Researcher: The surface this nanobody covers is a set of strands and their neighbouring loops on an RNA-binding protein from Pseudomonadota.

The target sequence is: MAELWIGNVADDVTDEEIKEFLIRYGFPAFDEIQRVPGAGSRPAVLLTFNNVEPHSLRSLEGRVHNLFWKNRTINVNVVPPREEE

The starting nanobody is: EVQLVESGGGLVQPGGSLRLSCAASGFTFSNAIMGWFRQAPGQEREFVALIFRGNTVLDYSDSARGRFTISRDNAKNTVYLQMNSLKPEDTGVYFCAAERLSRGAKVLRFAYWGQGTQVTVSS

In silico complex, binder last:
């Protein structure tokens, strides 16, 4: 399981647009998306990739981090795995 | 019960520095999104900084970028905000907030908040 944070994605950008964008840059399709409102003027999404290892995404992160897309410069971070509880 | 307790606020001159701390308990701290928010008198509360697992800094507000640093210490269940080059516009109550990440939620909300610590930047 891997998780990807994309900051500064406008609320009106659709889930499908985000998925298509990432696939274009070599990412696998995400399995889940969660929206993060209320980060001031910078809405964000948290994406889950069920059968993907985090290291597989790290080389791809640089392709999209700080990219200008949909009239905003997005910030992209691969999130480390959850700790077991 | 979830508790978030801020400390480290105070009065400081313009150009000065402060370090805020937020001690957390009652949840799995290492997995949560932690954030700092602030509210000036007569204004809406605003985002300052967010941090996730593994000390992954997610974002800073435009006003904080380059001057403030968010960090966390999972051994101490504490999140920090180092504030440098403080300006009078930074005056306000600073709140620590947590999002525990509910499975299946489509919208993530910061459900847990501290009571806040006052920061005053004045000559």
């Amino acid at each position: 399981m891997a998780e990807l944070w994309i900051g500064n994605v406008a609320d009106d950008v659709t889930d499908e647009e985000i998925k298509e964008f990432l696939i274009r840059y070599g990412f696998p399709a995400f399995d889940e998306i969660q929206r993060v409102p209320g980060a001031g003027s910078r809405p964000a999404v948290l994406l889950t990739f069920n059968n993907v290892e985090p290291h597989s995404l790290r080389s791809l992160e640089g392709r999209v981090h700080n990219l200008f897309w949909k009239n905003r410069t997005i910030n992209v971070n691969v999130v480390p795995p959850r700790e077991e509880e | 019960e979830v508790q978030l307790v801020e400390s480290g606020g105070g009065l400081v001159q313009p150009g000065g520095s402060l370090r805020l701390s937020c001690a957390a308990s009652g949840f799995t701290f290492s997995n949560a999104i932690m954030g700092w928010f602030r509210q000036a008198p007569g204004q809406e509360r605003e985002f300052v900084a967010l941090i996730f697992r593994g000390n992954t800094v997610l974002d800073y507000s435009d006003s904080a970028r380059g001057r403030f640093t968010i960090s966390r210490d999972n051994a101490k269940n504490t999140v920090y905000l180092q504030m440098n080059s403080l300006k009078p516009e930074d005056t306000g109550v600073y709140f620590c907030a947590a999002e525990r990440l509910s499975r299946g939620a489509k919208v993530l909300r910061f459900a847990y908040w501290g009571q806040g610590t006052q920061v005053t930047v004045s000559s």

How do they meet?

Modeller: Everything I say about binding is estimated from computed structures and has not been tested experimentally. Numbering is sequential along each chain, without an antibody scheme.

The binder's CDR2 lies across target W5, L46 and V79, while CDR1 meets the acidic tail around target E83 and E85. CDR3 pairs its backbone with the strand carrying target R35. Each trial edits the binder and is compared with the reference, meaning the best design so far.

Researcher: What does R53I do in CDR2?

Modeller: It is predicted to be tolerated, ranking about the same, so the reference stays. The arginine forms a salt bridge with target E3, hydrogen-bonds to the P80 backbone and lies against V79, P81 and R82. Isoleucine simply rests on target P80. Removing a positive charge near target R82 may offset the lost bonds.

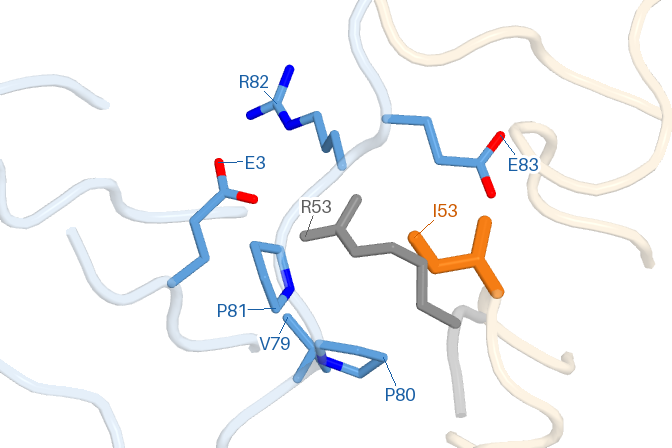
R53I with target E3 and V79 through E83, showing the old side chain in gray, the new in orange and target residues in blue. These views use one predicted model apiece and draw its polar contacts as dashes; only those that persist from model to model count as bonds in the text.

Researcher: And T28S, in CDR1?

Modeller: It ranks better and becomes the reference. Threonine sits against target E85, whereas serine, a methyl group smaller, only grazes it. That reduced contact does not explain the gain.

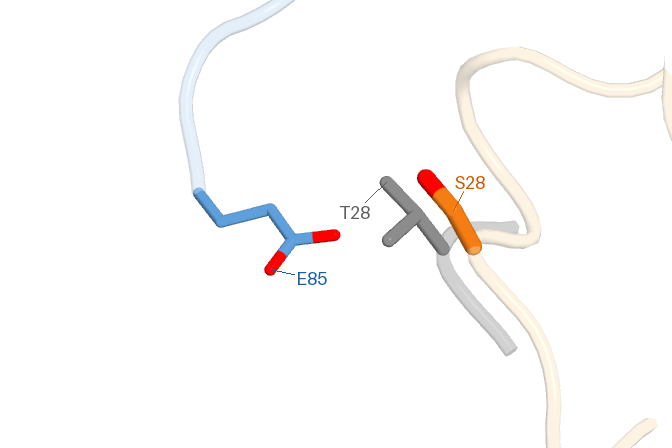
T28S beside target E85.

Researcher: How does R53Q fare?

Modeller: Predicted binding is weaker, so arginine stays. Glutamine touches target P80 and E83 and hydrogen-bonds to the P81 backbone, but the E3 salt bridge is gone, and binder F52 leaves target L46. Isoleucine also loses that bridge without penalty, so charge alone is an unlikely explanation.

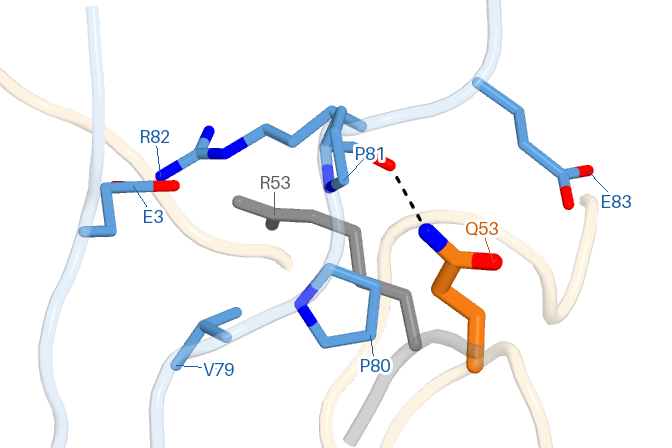
R53Q with target E3 and V79 through E83.

Researcher: What about L58T, further along CDR2?

Modeller: This edit is predicted to be damaging and is dropped. Leucine lies against target W5, with its backbone hydrogen-bonded to target N75. The shorter, more polar threonine loses those contacts and only brushes target N75 and N77. Binder F52 also trades target L46 for W5, so the cost may involve neighbouring positions.

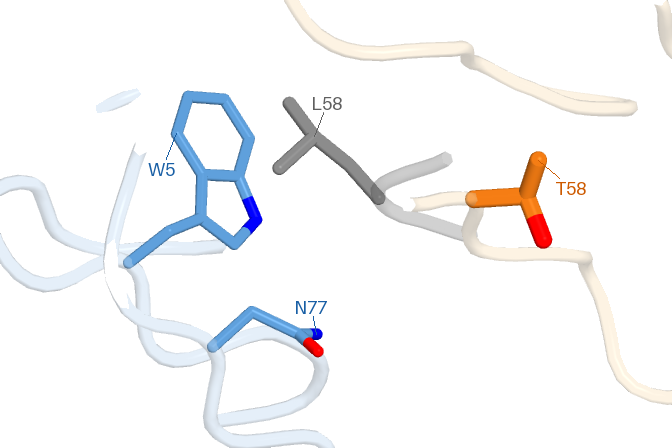
L58T near target W5 and N77.

Researcher: In CDR3, what happens with L108E?

Modeller: It is expected to be a weaker binder, so leucine stays. Leucine nestles among target Q34, V36 and L46 and shares a backbone hydrogen bond with R35. Glutamate merely skims target P37, and binder K106 loses its own backbone bond to target R35. A charge probably suits this largely nonpolar patch poorly, unsettling the backbone pairing.

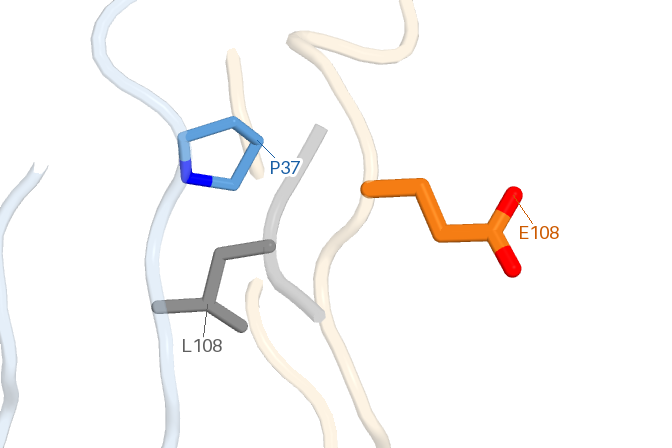
L108E near target P37, with the old binder laid onto the new pose.

Researcher: How does L58V compare?

Modeller: It ranks worse and is set aside. Valine is hydrophobic like leucine but shorter, and it replaces the contacts to target W5 and N75 with nothing lasting. As with threonine, binder F52 leaves target L46 and binder T56 leaves target N77. Hydrophobic character alone seems insufficient here.

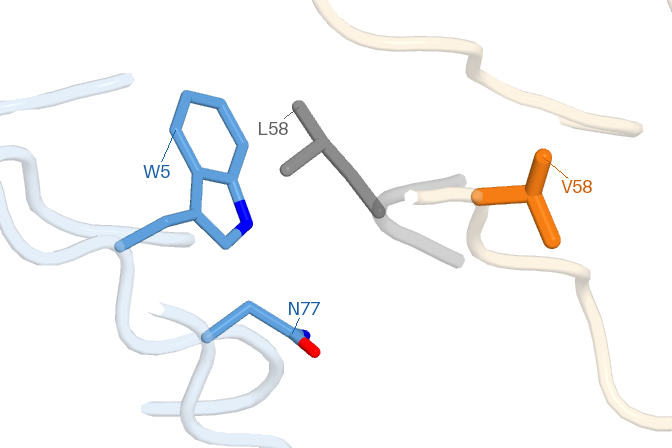
L58V near target W5 and N77.

Researcher: What is the prediction for T56H, in CDR2?

Modeller: Predicted binding is weaker, and the reference holds. Threonine leans on target N77, while histidine hydrogen-bonds to it and reaches target P80. The contacts look richer and leave the decline unexplained, a reminder that an added hydrogen bond need not improve a design.

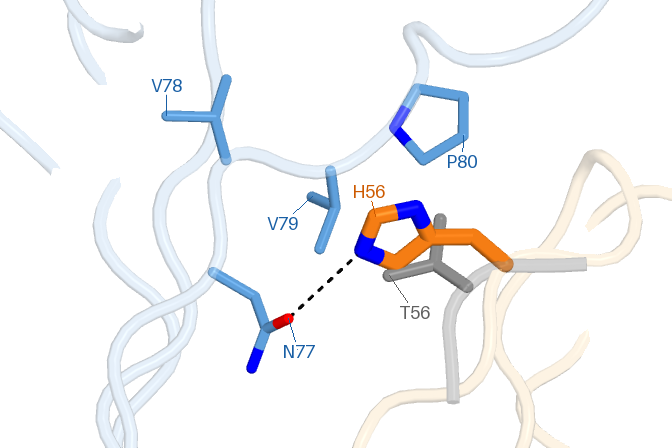
T56H alongside target N77, V78, V79 and P80.

Researcher: And L58Y?

Modeller: Tyrosine is predicted to be damaging and is not kept. Its ring could in principle stack on target W5, yet it loses leucine's contact there and scarcely reaches target N77. Again binder F52 parts from target L46 and binder T56 from target N77, suggesting a less favorable seating of CDR2.

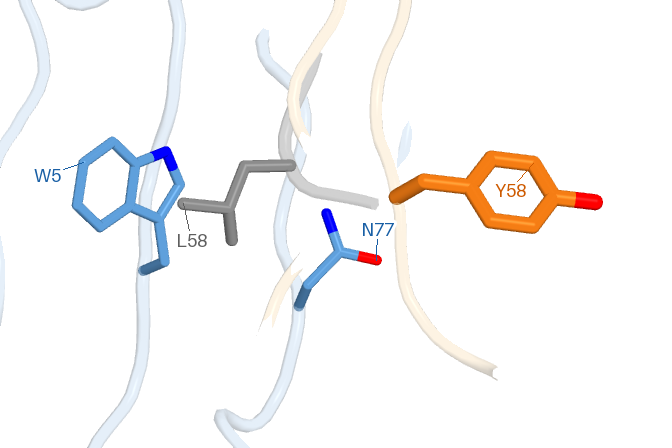
L58Y near target W5 and N77.

Researcher: What does F29I do in CDR1?

Modeller: It is predicted to be advantageous and joins T28S in the reference. Neither side chain holds a contact with the target, but the bonds around target E83 change. Binder S30 gives up its hydrogen bond there, while binder R53 gains a contact, G54 a backbone hydrogen bond and R72 a salt bridge. The smaller residue may act indirectly, by letting the loops settle differently.

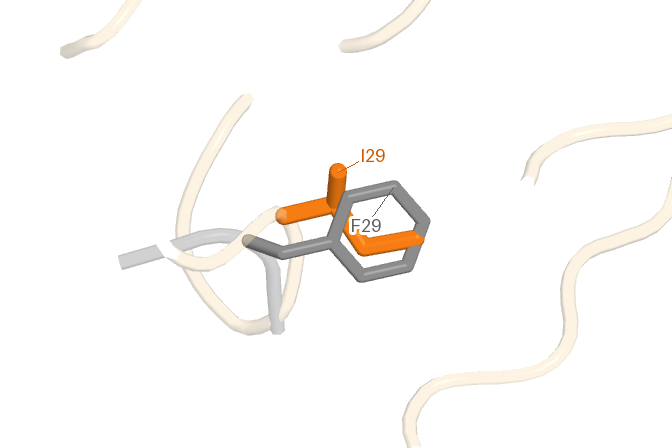
F29I, with no target residue close enough to be drawn.

Researcher: How about F52L, in CDR2?

Modeller: It ranks far worse, so phenylalanine stays. The ring spans target L46 and V79, whereas leucine reaches only V79, and binder R53 and G54 lose their hold on target E83. This hydrophobic stretch appears to need a broad, flat side chain to cover it.

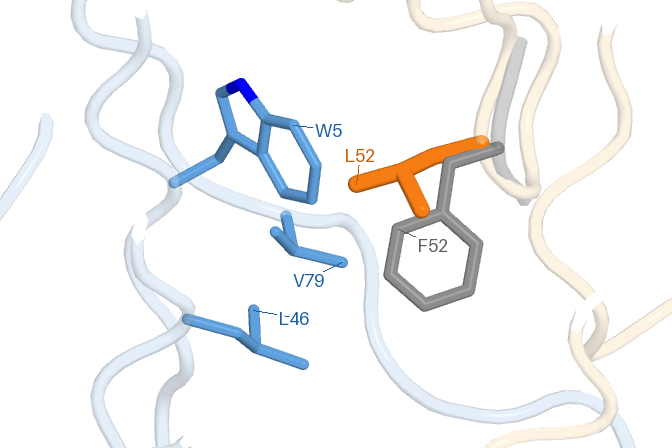
F52L with target W5, L46 and V79.

Researcher: What comes of R53Y?

Modeller: Predicted binding is much weaker, and the edit is dropped. Tyrosine lies against target R82 and hydrogen-bonds to it, but gives up arginine's salt bridge to target E3 and its bonds to the P80 and P81 backbone. Since isoleucine is tolerated on an earlier reference, the rigid, bulky ring may matter more than the missing charge.

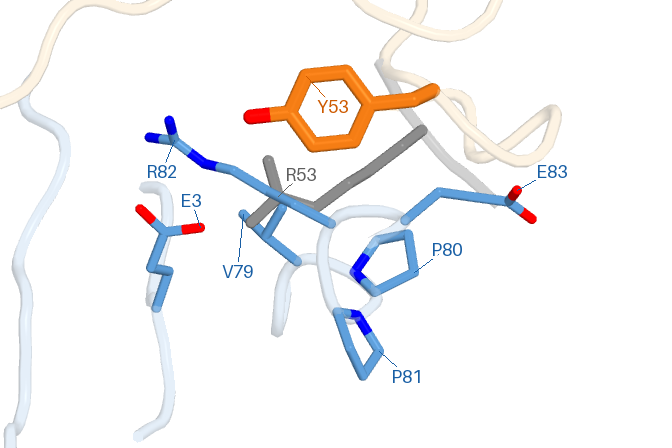
R53Y with target E3 and V79 through E83.

Researcher: Back in CDR1, what about S28Y?

Modeller: The ranking is essentially unchanged, and serine stays. In this reference serine rests against target E85, and tyrosine does likewise, although binder L58 loses a backbone bond to target N77. There seems to be room for a ring beside the tail, but little reward.

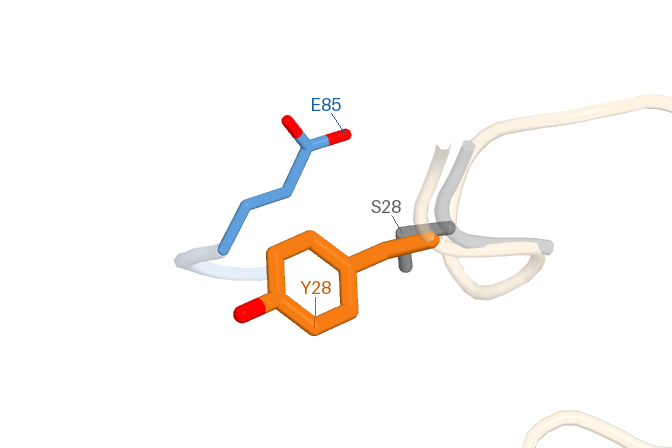
S28Y beside target E85.

Researcher: And the nearby S30K?

Modeller: It is predicted to be tolerated, with no gain to carry forward. Lysine keeps serine's contact with target E83 and adds a hydrogen bond to the E84 backbone, but forms no salt bridge despite the acidic surroundings. Binder R53 and G54 lose contact with target E83, so the changes may cancel.

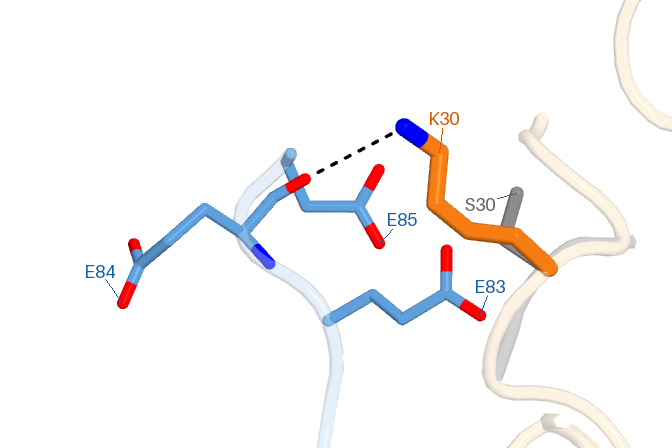
S30K with target E83, E84 and E85.

Researcher: What does L108W do?

Modeller: This variant is expected to be a much weaker binder and is discarded. Tryptophan keeps leucine's contacts with target Q34, V36 and L46, along with the backbone bond to R35, so the contacts do not account for the drop. One possibility is that the large ring fits only with strain.

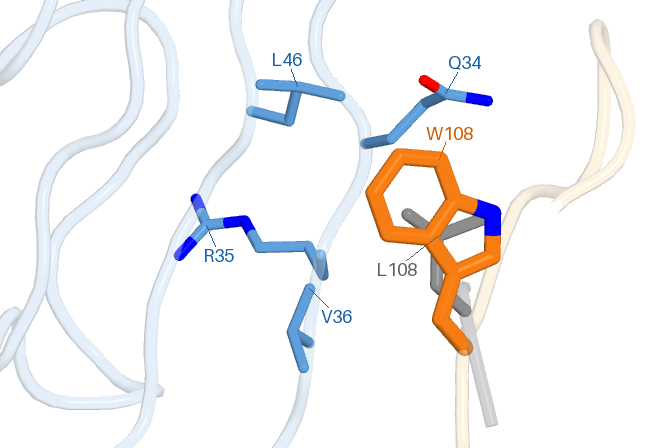
L108W among target Q34, R35, V36 and L46.

Researcher: How does L58H fare?

Modeller: Predicted binding is stronger, and the reference now carries T28S+F29I+L58H. Histidine only brushes target N75, giving up leucine's contact with target W5 and its backbone bonds to N75 and N77. Meanwhile binder I33 and F52 settle onto target W5, and binder framework residue F37 meets target G38.

Threonine, valine and tyrosine also let binder F52 reach target W5, but at the expense of target L46, which is retained here. That difference may explain the benefit, though it remains an inference.

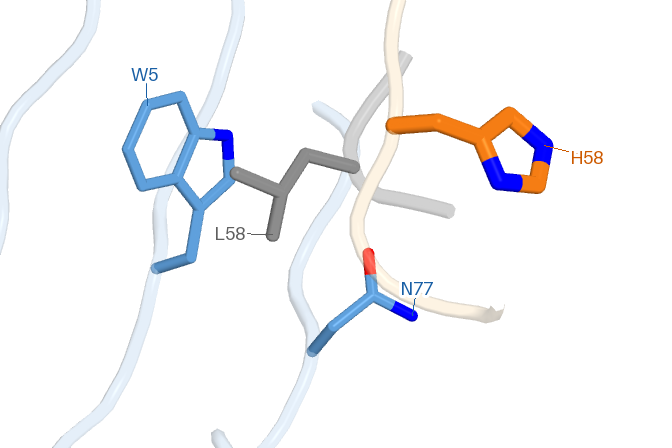
L58H near target W5 and N77.

Researcher: On this reference, what does R53Y do?

Modeller: Once more it ranks far worse and is not kept. Tyrosine touches target V79 and hydrogen-bonds to R82, but lacks arginine's links to target E3 and the P80 backbone. Binder S28, S30 and N31 also lose contacts with the target's tail, so the disturbance appears to spread into CDR1.

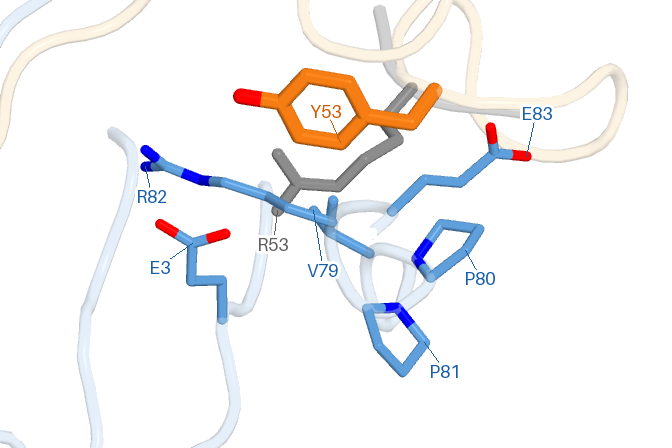
R53Y with target E3 and V79 through E83.

Researcher: And R53W?

Modeller: It is predicted to be severely damaging, so arginine remains. Tryptophan preserves the bond to the target P80 backbone and lies against V79, P80 and R82, but cannot form the E3 salt bridge. Binder S28 and N31 also let go of target E85. Like tyrosine, it may be too bulky to sit well beside the tail.

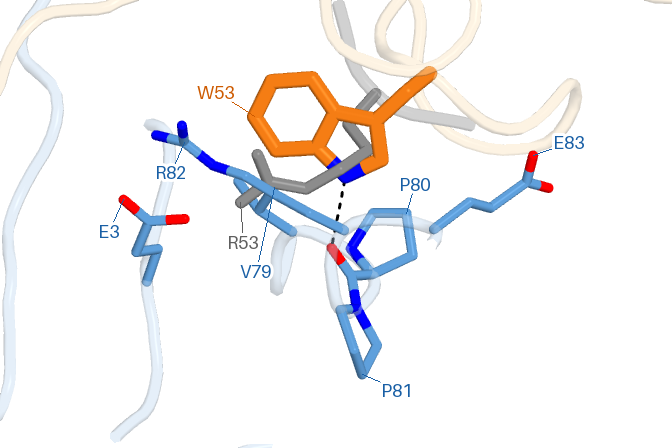
R53W with target E3 and V79 through E83.

Researcher: What about S102L, in CDR3?

Modeller: Predicted binding is about the same, and the reference is unchanged. Serine's backbone hydrogen-bonds to target Q34, while leucine makes no persistent contact. That bond seems to contribute little overall.

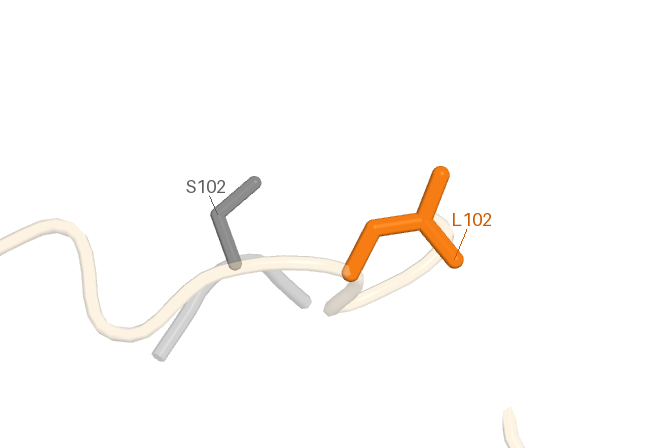
S102L, with no target residue close enough to be drawn.

Researcher: What happens with F110T, in the same loop?

Modeller: It ranks far worse, so phenylalanine is retained. The ring lies on target G38, where the absence of a side chain allows a close approach to the backbone. Threonine loses that contact, and binder S28 and S30 slip from the target's tail. The ring probably covers the glycine and may also support the shape of CDR3.

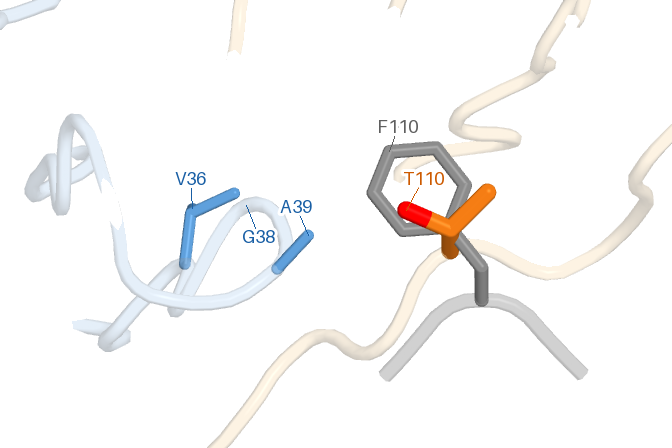
F110T near target V36, G38 and A39.

Researcher: Which design comes out best overall?

Modeller: The one carrying T28S+F29I+L58H. It ranks far better than the start, and its interface is predicted with confidence.

Its sequence is: EVQLVESGGGLVQPGGSLRLSCAASGFSISNAIMGWFRQAPGQEREFVALIFRGNTVHDYSDSARGRFTISRDNAKNTVYLQMNSLKPEDTGVYFCAAERLSRGAKVLRFAYWGQGTQVTVSS

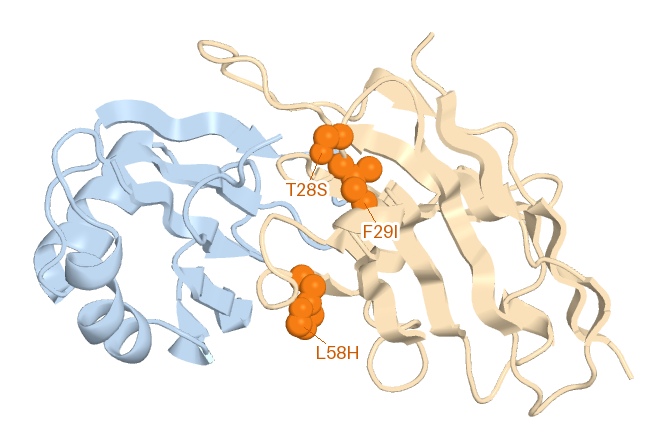
The whole final complex, with the target in pale blue, the binder in pale orange and the side chains that differ from the start as orange spheres.

Researcher: What does this target want from a binder?

Modeller: The predictions favor well-fitted hydrophobic cover. That means phenylalanine at binder position 52 over target W5, L46 and V79, and phenylalanine at 110 against target G38. Binder position 108 is best served by leucine beside target Q34 and V36, with the CDR3 backbone paired to target R35. At binder position 53, arginine links target E3 to the start of the tail, although isoleucine is tolerated.

Around these anchors, the predictions favor binder S28, I29 and H58, which have little direct contact and may help their neighbours fit, and they prefer threonine to histidine at 56. The binder also accepts Y28, K30 or L102 without clear benefit.

They argue against shrinking the binder's rings at 52 and 110, placing glutamate or tryptophan at 108, using glutamine or a large aromatic at 53, and putting threonine, valine or tyrosine at 58. An edit is best judged by how the whole modelled interface settles around it, since extra contacts at the edited position do not reliably bring stronger predicted binding.